Fitting a nanobody to WhiB

How can a binder hold a surface where acidic side chains, which favor water, sit right beside oily and aromatic ones, which favor burial? That is the problem posed by this site on the transcriptional regulator WhiB, and the binder facing it is a nanobody. All structures here are modeled, so read each effect on binding as a prediction and not a measurement.

Target sequence: MENWRDHAMCRDEDPDLFFPIGNTGPALVQTEQAKAICHRCPVQTRCLEWAMDTGQAIGVWGGTSEAERRSLQRRRARAGRTPG

Starting nanobody: QVQLVESGGALVQPGGSLRLSCAASGFTISIAPMRWYRQAPGKEREWVAAISSRDGSTTYEDSVKGRFTISRDDARNTVYLQMNSLKPEDTAVYYCAAFGLAAHFSFLDGGNAAHWGQGTQVTVSS

Here is the predicted structure of the unmutated complex.
């Protein structure tokens, strides 16, 4: 019912900030800047869960980089694999 | 509904020029990062050019700098890629992309932050 996206702090930010290009020093600084905004976001946890559930491969979501989410997905898959 | 449609891809000789278009609907291009990517056969999709949503500044991958120009026409809701001095290594399917924050775009079931067009084929061959 309630759209958690309406509460996201990134609404007022430059959208480009959350989609760094490349892996150079400036892109790493940009990633940390985006994470800082996410860490203040009241819906950070919902945002991260959505990104994990939908498999977002690109961008900073819920305070996480692309690599961090890949690691979290692996842990989530192990925890969720329960025989019958 | 967000939709991107590329056009303008063609077969051209080395040294030639093409202008690609990306017509957007379902959102106003001035609010979203807009980029061009390309994918040559057997290779990963690679970034080519970007235009900032906020101030319109442009950036380019090194191999196309000075030859390609990204631009946008807000009145027509369209992004362009002017490609000059084309080389055989520019042969690829070219994709337009728009990127959405969770706060800005409603994502469909299955949820993609990136919206891609179908691509347009550019072939540079003598």
């Amino acid at each position: 019912m309630e759209n958690w996206r309406d509460h996201a702090m990134c609404r007022d930010e430059d959208p480009d900030l959350f989609f760094p290009i490349g892996n150079t020093g400036p892109a790493l600084v940009q990633t940390e800047q985006a994470k800082a905004i996410c860490h203040r976001c009241p819906v950070q946890t919902r945002c991260l869960e959505w990104a994990m559930d939908t498999g977002q491969a690109i961008g900073v979501w819920g305070g996480t980089s692309e690599a961090e989410r890949r690691s979290l997905q692996r842990r989530r898959a192990r925890a969720g694999r329960t025989p019958g | 509904q967000v939709q991107l449609v590329e056009s303008g891809g063609a077969l051209v000789q080395p040294g030639g020029s093409l202008r690609l278009s990306c017509a957007a609907s379902g959102f106003t291009i001035s609010i979203a990062p807009m980029r061009w990517y390309r994918q040559a056969p057997g290779k990963e999709r690679e970034w080519v050019a970007a235009i900032s949503s906020r101030d319109g500044s442009t950036t380019y991958e090194d191999s196309v700098k000075g030859r390609f120009t990204i631009s946008r026409d807000d009145a027509r809701n369209t992004v362009y890629l002017q490609m000059n001095s084309l080389k055989p290594e520019d042969t690829a399917v070219y994709y337009c992309a728009a990127f959405g924050l969770a706060a800005h775009f409603s994502f469909l079931d299955g949820g993609n932050a990136a919206h891609w067009g179908q691509g347009t084929q550019v072939t540079v061959s003598s």

Residues are numbered sequentially along each chain, not by an antibody convention, and CDR1, CDR2 and CDR3 are the nanobody's binding loops. Each candidate makes one or more swaps in the template, meaning the best design so far.

The binder's Leu101, in CDR3, rests against target Pro15 and Phe18. How is predicted binding affected by Leu101Ile?

Result: Positively. Ile101 keeps those partners and also reaches target Cys10 and Phe19. Isoleucine is the same size as leucine but branches closer to the backbone, a shape that may sit better in this hydrophobic patch. This candidate becomes the template.

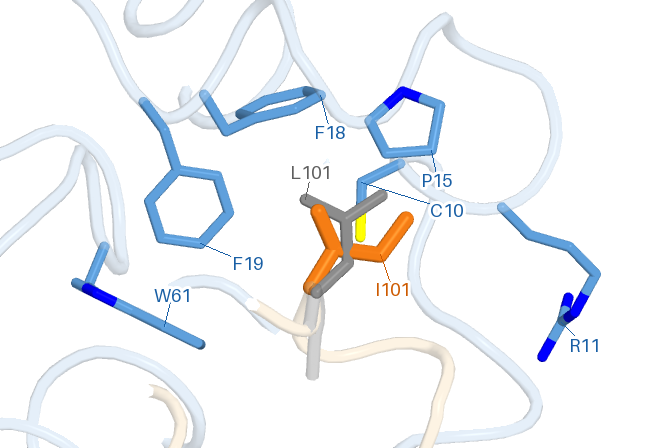
Leu101Ile, with the old side chain gray, the new one orange, and target Cys10, Arg11, Pro15, Phe18, Phe19 and Trp61 blue. Throughout, dashed lines are the polar contacts of just the one model drawn; the text follows the consensus of the predictions, so the two can differ.

In CDR2, Ser52 forms a hydrogen bond with target Asp16. What change in predicted affinity results from Ser52Asn?

Result: Predicted affinity rises. Asn52 hydrogen-bonds to both Asp14 and Asp16 of the target and lies against the latter. Its longer amide side chain probably spans the acidic pair better than a hydroxyl can. The swap joins the template.

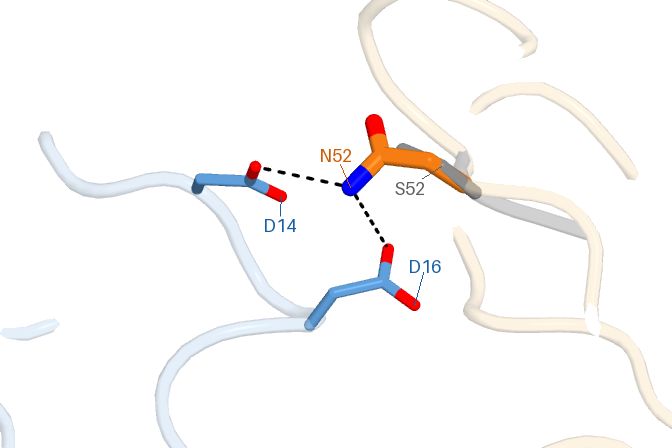
Ser52Asn beside target Asp14 and Asp16.

Ala50 in CDR2 only grazes target Ile21, and Gly100 in CDR3 brushes target Phe19 and Trp61. Is any binding benefit expected from Ala50Phe with Gly100Val?

Result: None. The pair is a predicted liability and is dropped. Phe50 presses against target Asp16 and Ile21, while Val100 adds no real contact. The ring may crowd the aspartate, or valine may strain the loop, but the effects cannot be separated.

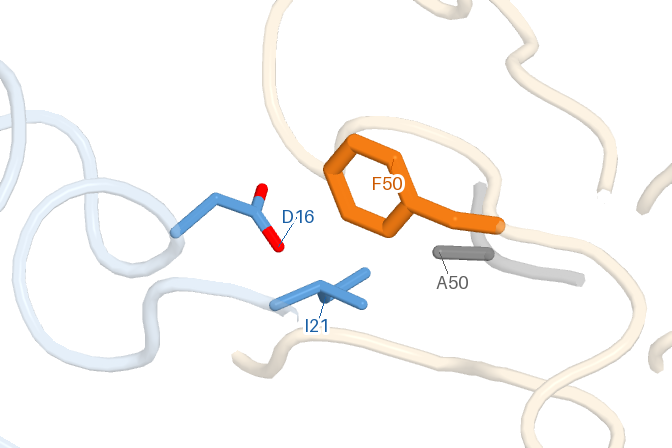
Ala50Phe beside target Asp16 and Ile21.

The template's Ile101 contacts target Cys10, Pro15, Phe18 and Phe19. How does the reversal Ile101Leu affect modeled binding?

Result: Negatively, so isoleucine stays. In this model leucine reaches all the same target residues, so the choice of partners does not explain the difference. Isoleucine's advantage may lie in finer fit or in steadying the loop.

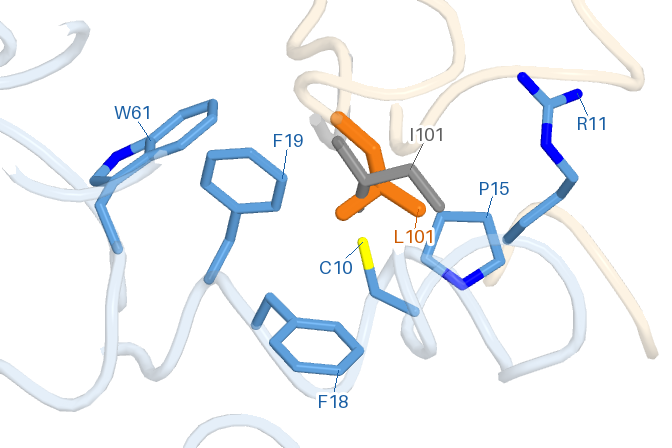
Ile101Leu among target Cys10, Arg11, Pro15, Phe18, Phe19 and Trp61.

Phe99 in CDR3 lays its ring against target Phe19 and Ile58. What happens to predicted affinity with Phe99Thr?

Result: It falls sharply, and the template keeps Phe99. The complex cannot be modeled reliably, so the new contacts are unknown. A small, polar threonine is plausibly a poor substitute for a ring against these oily side chains.

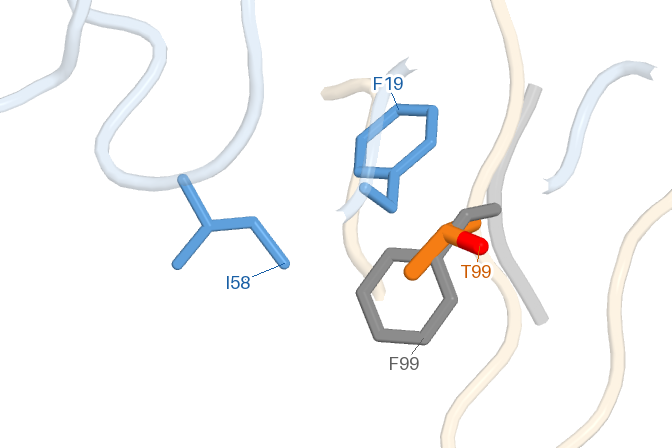
Phe99Thr with target Phe19 and Ile58.

Asn112, farther along CDR3, makes only glancing contact with target Gln56. Does Asn112Gln bring any predicted binding benefit?

Result: No benefit, no harm, and the template stands. The longer Gln112 hydrogen-bonds to the backbone of target Thr54. That bond may merely replace one with water, leaving little net gain.

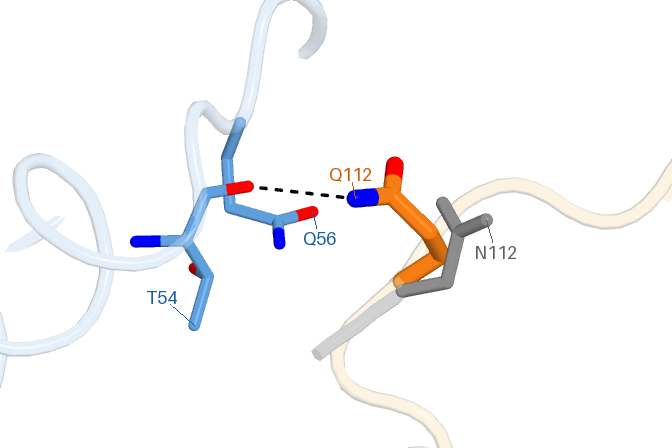
Asn112Gln near target Thr54 and Gln56.

Pro33 in CDR1 nestles against target Pro15 and Asp16. How is predicted binding affected by Pro33His?

Result: Very negatively, and the swap is discarded. His33 hydrogen-bonds to target Asp16 and contacts it and Phe19, but loses its hold on Pro15. The new bond apparently cannot make up for proline's compact shape and restrained backbone.

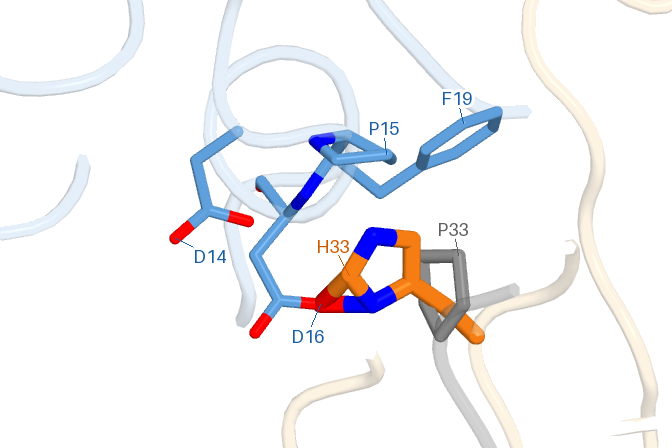
Pro33His with target Asp14, Pro15, Asp16 and Phe19.

In CDR3, Ile101 covers target Cys10, Pro15, Phe18 and Phe19, while the binder's Ala102 meets target Trp4 and Trp61. How does predicted affinity change with Ile101Leu plus Ala102Pro?

Result: It falls, and neither swap is kept. Leu101 loses target Cys10. Pro102 retains the tryptophans, adds packing with target Arg5 and Cys10, and has a backbone hydrogen bond to Arg5. Leucine alone is already unfavorable, so proline cannot be assigned the blame.

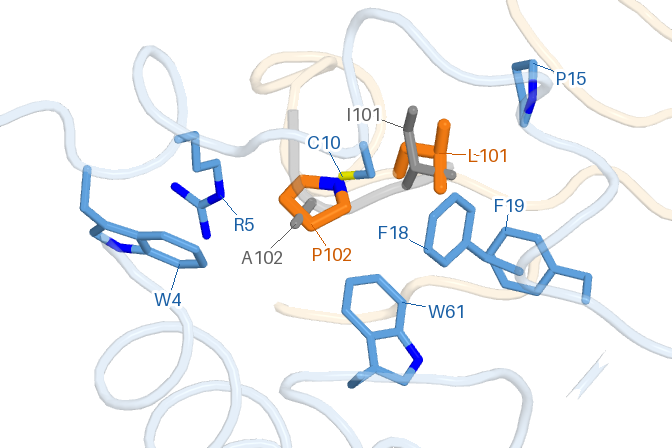
Ile101Leu and Ala102Pro among target Trp4, Arg5, Cys10, Pro15, Phe18, Phe19 and Trp61.

Ile31 in CDR1 is just within reach of target Pro15. Is any binding benefit predicted from Ile31Phe?

Result: Neither benefit nor harm, so Ile31 remains. The ring engages target Pro15 just as faintly, which suggests that this side chain lies at the margin of the interface.

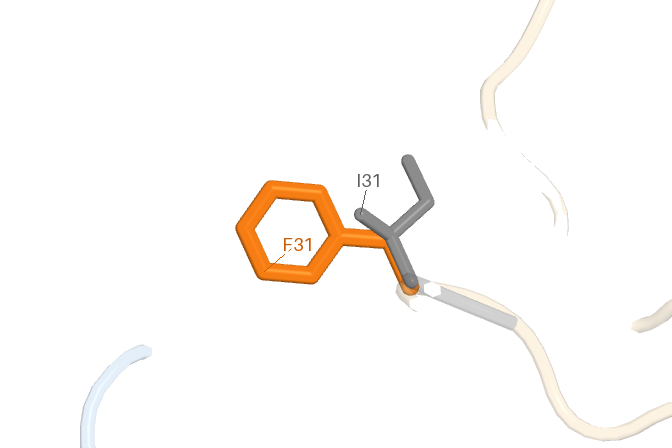
Ile31Phe, with no target residue close enough to be drawn.

Return to the binder's Pro33, seated against target Pro15 and Asp16. How does Pro33Gly affect computed binding?

Result: Negatively, by a wide margin, and proline stays. Gly33 scarcely meets either residue, and the binder's Ser53 loses its backbone hydrogen bond to target Asp16. Since both a larger and a smaller residue fare badly, proline's particular shape and rigidity probably help seat this region.

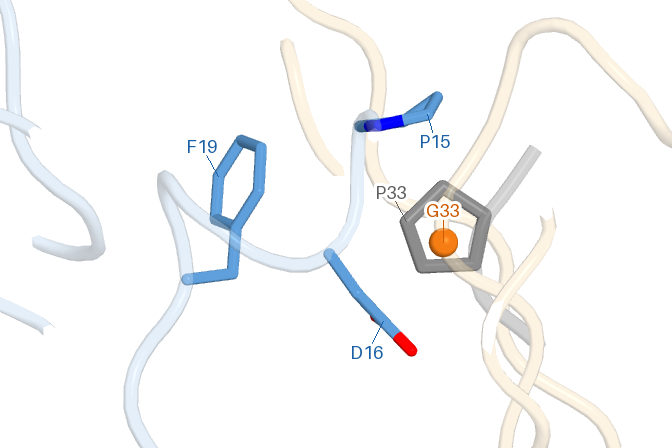
Pro33Gly with target Pro15, Asp16 and Phe19.

The binder's Phe99 offers an aromatic surface to target Phe19 and Ile58. What change in predicted affinity follows Phe99Val?

Result: Predicted affinity falls steeply, and the template is unchanged. Val99 still contacts both residues, but the binder's Ala103 loses its backbone hydrogen bond to target Arg11. Taken with threonine, this suggests that oiliness is not enough: the large ring may both fill the space and position CDR3.

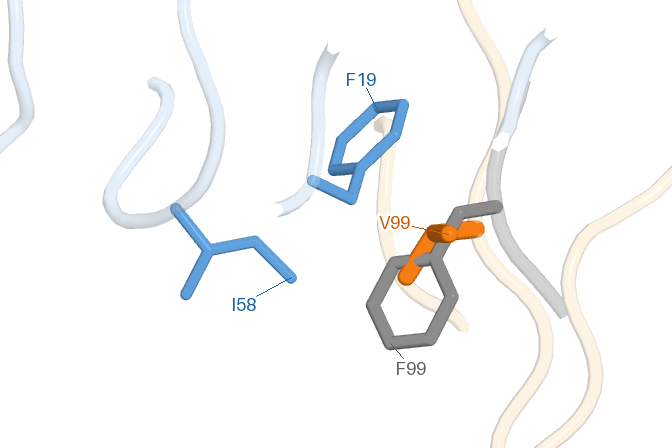
Phe99Val with target Phe19 and Ile58.

Gly111 in CDR3 makes a backbone hydrogen bond to target Gln56. Does Gly111His offer any modeled binding benefit?

Result: No gain and no loss, so glycine is retained. His111 makes the same bond, which needs no particular side chain, and its ring seems to find nothing useful to do.

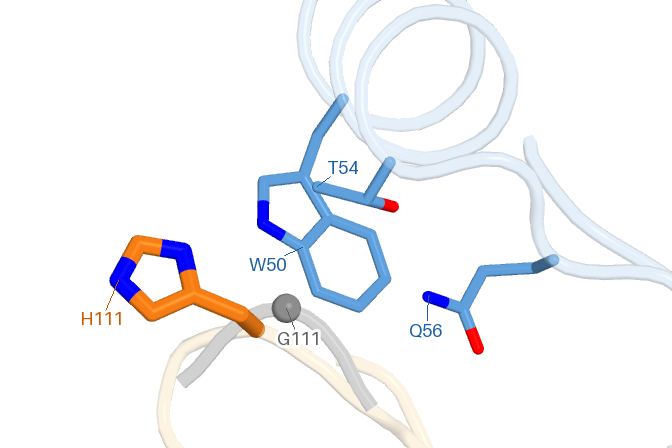
Gly111His near target Trp50, Thr54 and Gln56.

Ser53 in CDR2 hydrogen-bonds to target Asp16 through both backbone and side chain, while Phe105 in CDR3 leans on target Arg5 and Trp50. How is predicted binding affected by Ser53Thr with Phe105Gly?

Result: Positively, and both swaps enter the template. Thr53 keeps the bonds and adds packing against target Pro15. Gly105 leaves target Trp50 and only skims Arg5, while the binder's Ala113 settles against target Gln56. Threonine's extra methyl may help, or glycine may let CDR3 rearrange, but neither swap is tested alone.

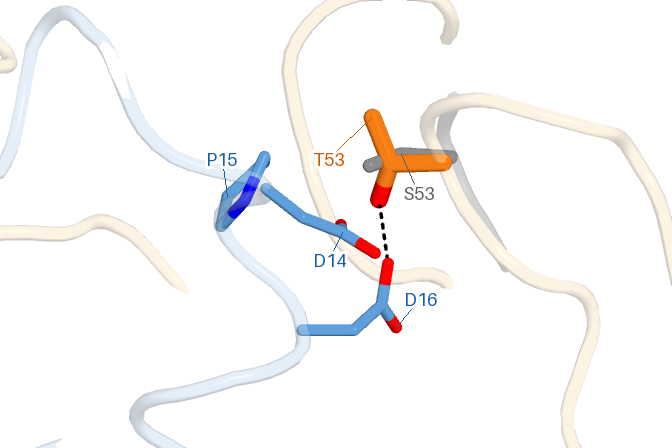
Ser53Thr beside target Asp14, Pro15 and Asp16.

The template's Asn52 hydrogen-bonds to target Asp14 and Asp16. What does Asn52Asp do to predicted affinity?

Result: It holds steady, and Asn52 stays. Asp52 puts a negative charge near both target aspartates, and the binder's Ala113 loses its packing with target Gln56. The binder's Arg54 gains a hydrogen bond to the backbone of target Glu13, which may compensate, but the contacts do not fully explain why the like charges are tolerated.

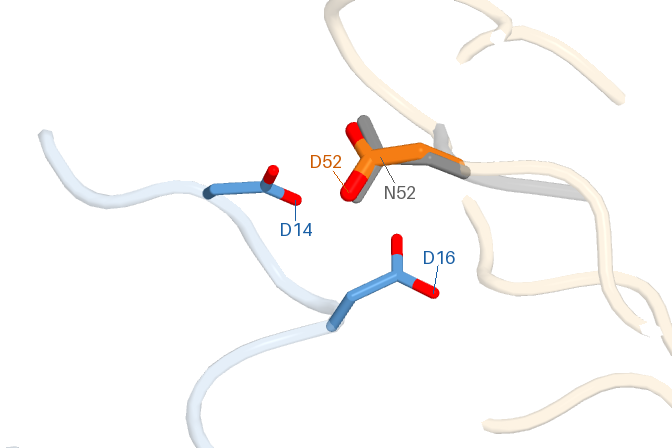
Asn52Asp beside target Asp14 and Asp16.

The binder's Asn112 still sits at the fringe of target Gln56. Is any binding benefit expected from Asn112Tyr?

Result: No predicted benefit, and no harm either, so the template stands. Tyr112 makes equally faint contact, although the binder's Arg54 gains a hydrogen bond to the backbone of target Glu13. As with glutamine, the side chain here seems to matter little.

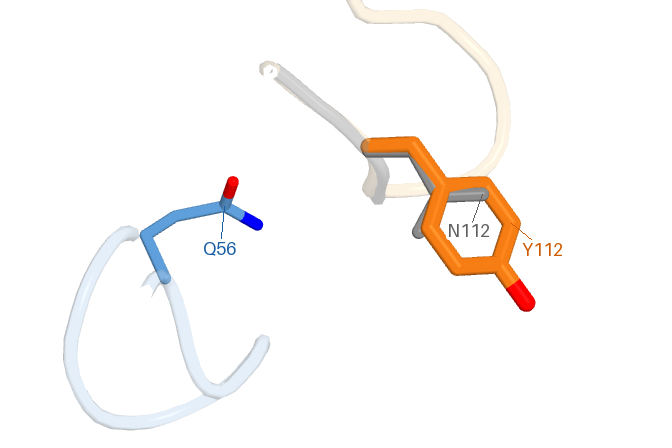
Asn112Tyr near target Gln56.

Ala102 in CDR3 tucks against target Trp4 and Trp61 and makes a backbone hydrogen bond to target Arg5. How does Ala102Gly affect predicted binding?

Result: Very negatively, so alanine is kept. Gly102 preserves the bond but loses both tryptophans. Elsewhere, target Asp16 loses a salt bridge with binder Arg35 and a hydrogen bond with binder Asn52, and binder Ile101 parts from target Cys10. New contacts from binder Arg54 to target Asp12 and Glu13 do not offset this. Alanine's methyl probably anchors the loop, and removing it may let the wider interface shift.

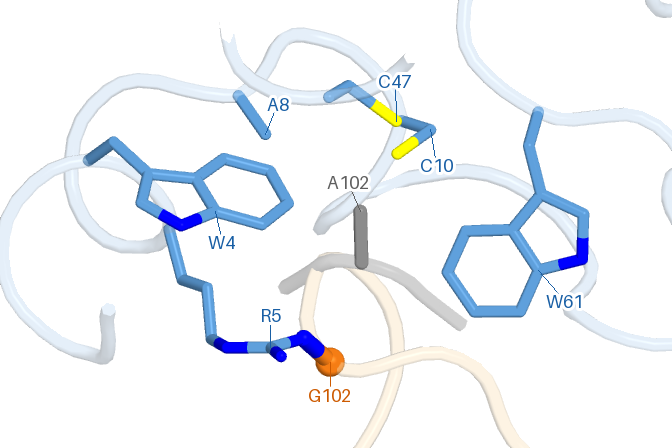
Ala102Gly among target Trp4, Arg5, Ala8, Cys10, Cys47 and Trp61.

The best design overall carries Ser52Asn, Ser53Thr, Leu101Ile and Phe105Gly. Its predicted binding is far better than that of the starting nanobody, though its interface is modeled with only moderate confidence.

Final nanobody: QVQLVESGGALVQPGGSLRLSCAASGFTISIAPMRWYRQAPGKEREWVAAINTRDGSTTYEDSVKGRFTISRDDARNTVYLQMNSLKPEDTAVYYCAAFGIAAHGSFLDGGNAAHWGQGTQVTVSS

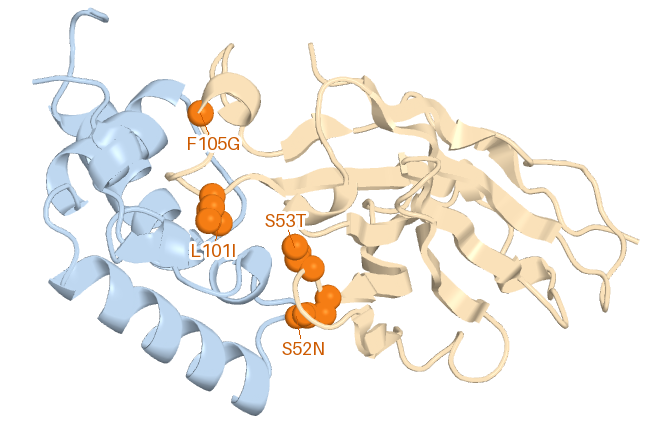
The whole final complex, with WhiB pale blue, the nanobody pale orange and the side chains that differ from the start as orange spheres.

So what does WhiB want from a binder? On its hydrophobic surface, the predictions favor closely matched shapes in CDR3: an aromatic ring at 99 against target Phe19 and Ile58, isoleucine over leucine at 101 against target Cys10, Pro15, Phe18 and Phe19, and alanine's methyl at 102 against target Trp4 and Trp61.

Around target Asp14, Pro15 and Asp16, they favor proline at binder position 33 and hydrogen-bonding side chains in CDR2. Asparagine beats serine at 52, though aspartate does about as well as asparagine, and threonine at 53 is supported only together with glycine at 105. The binder's Arg35 links both kinds of surface, pairing with target Asp16 while lying against Phe19 and Ile21, but no swap tests it.

The predictions give little reason to enlarge binder positions 31, 111 or 112. They argue against adding bulk at 50 and 100 together, and most strongly against replacing Pro33, shrinking Phe99 or stripping the methyl from Ala102.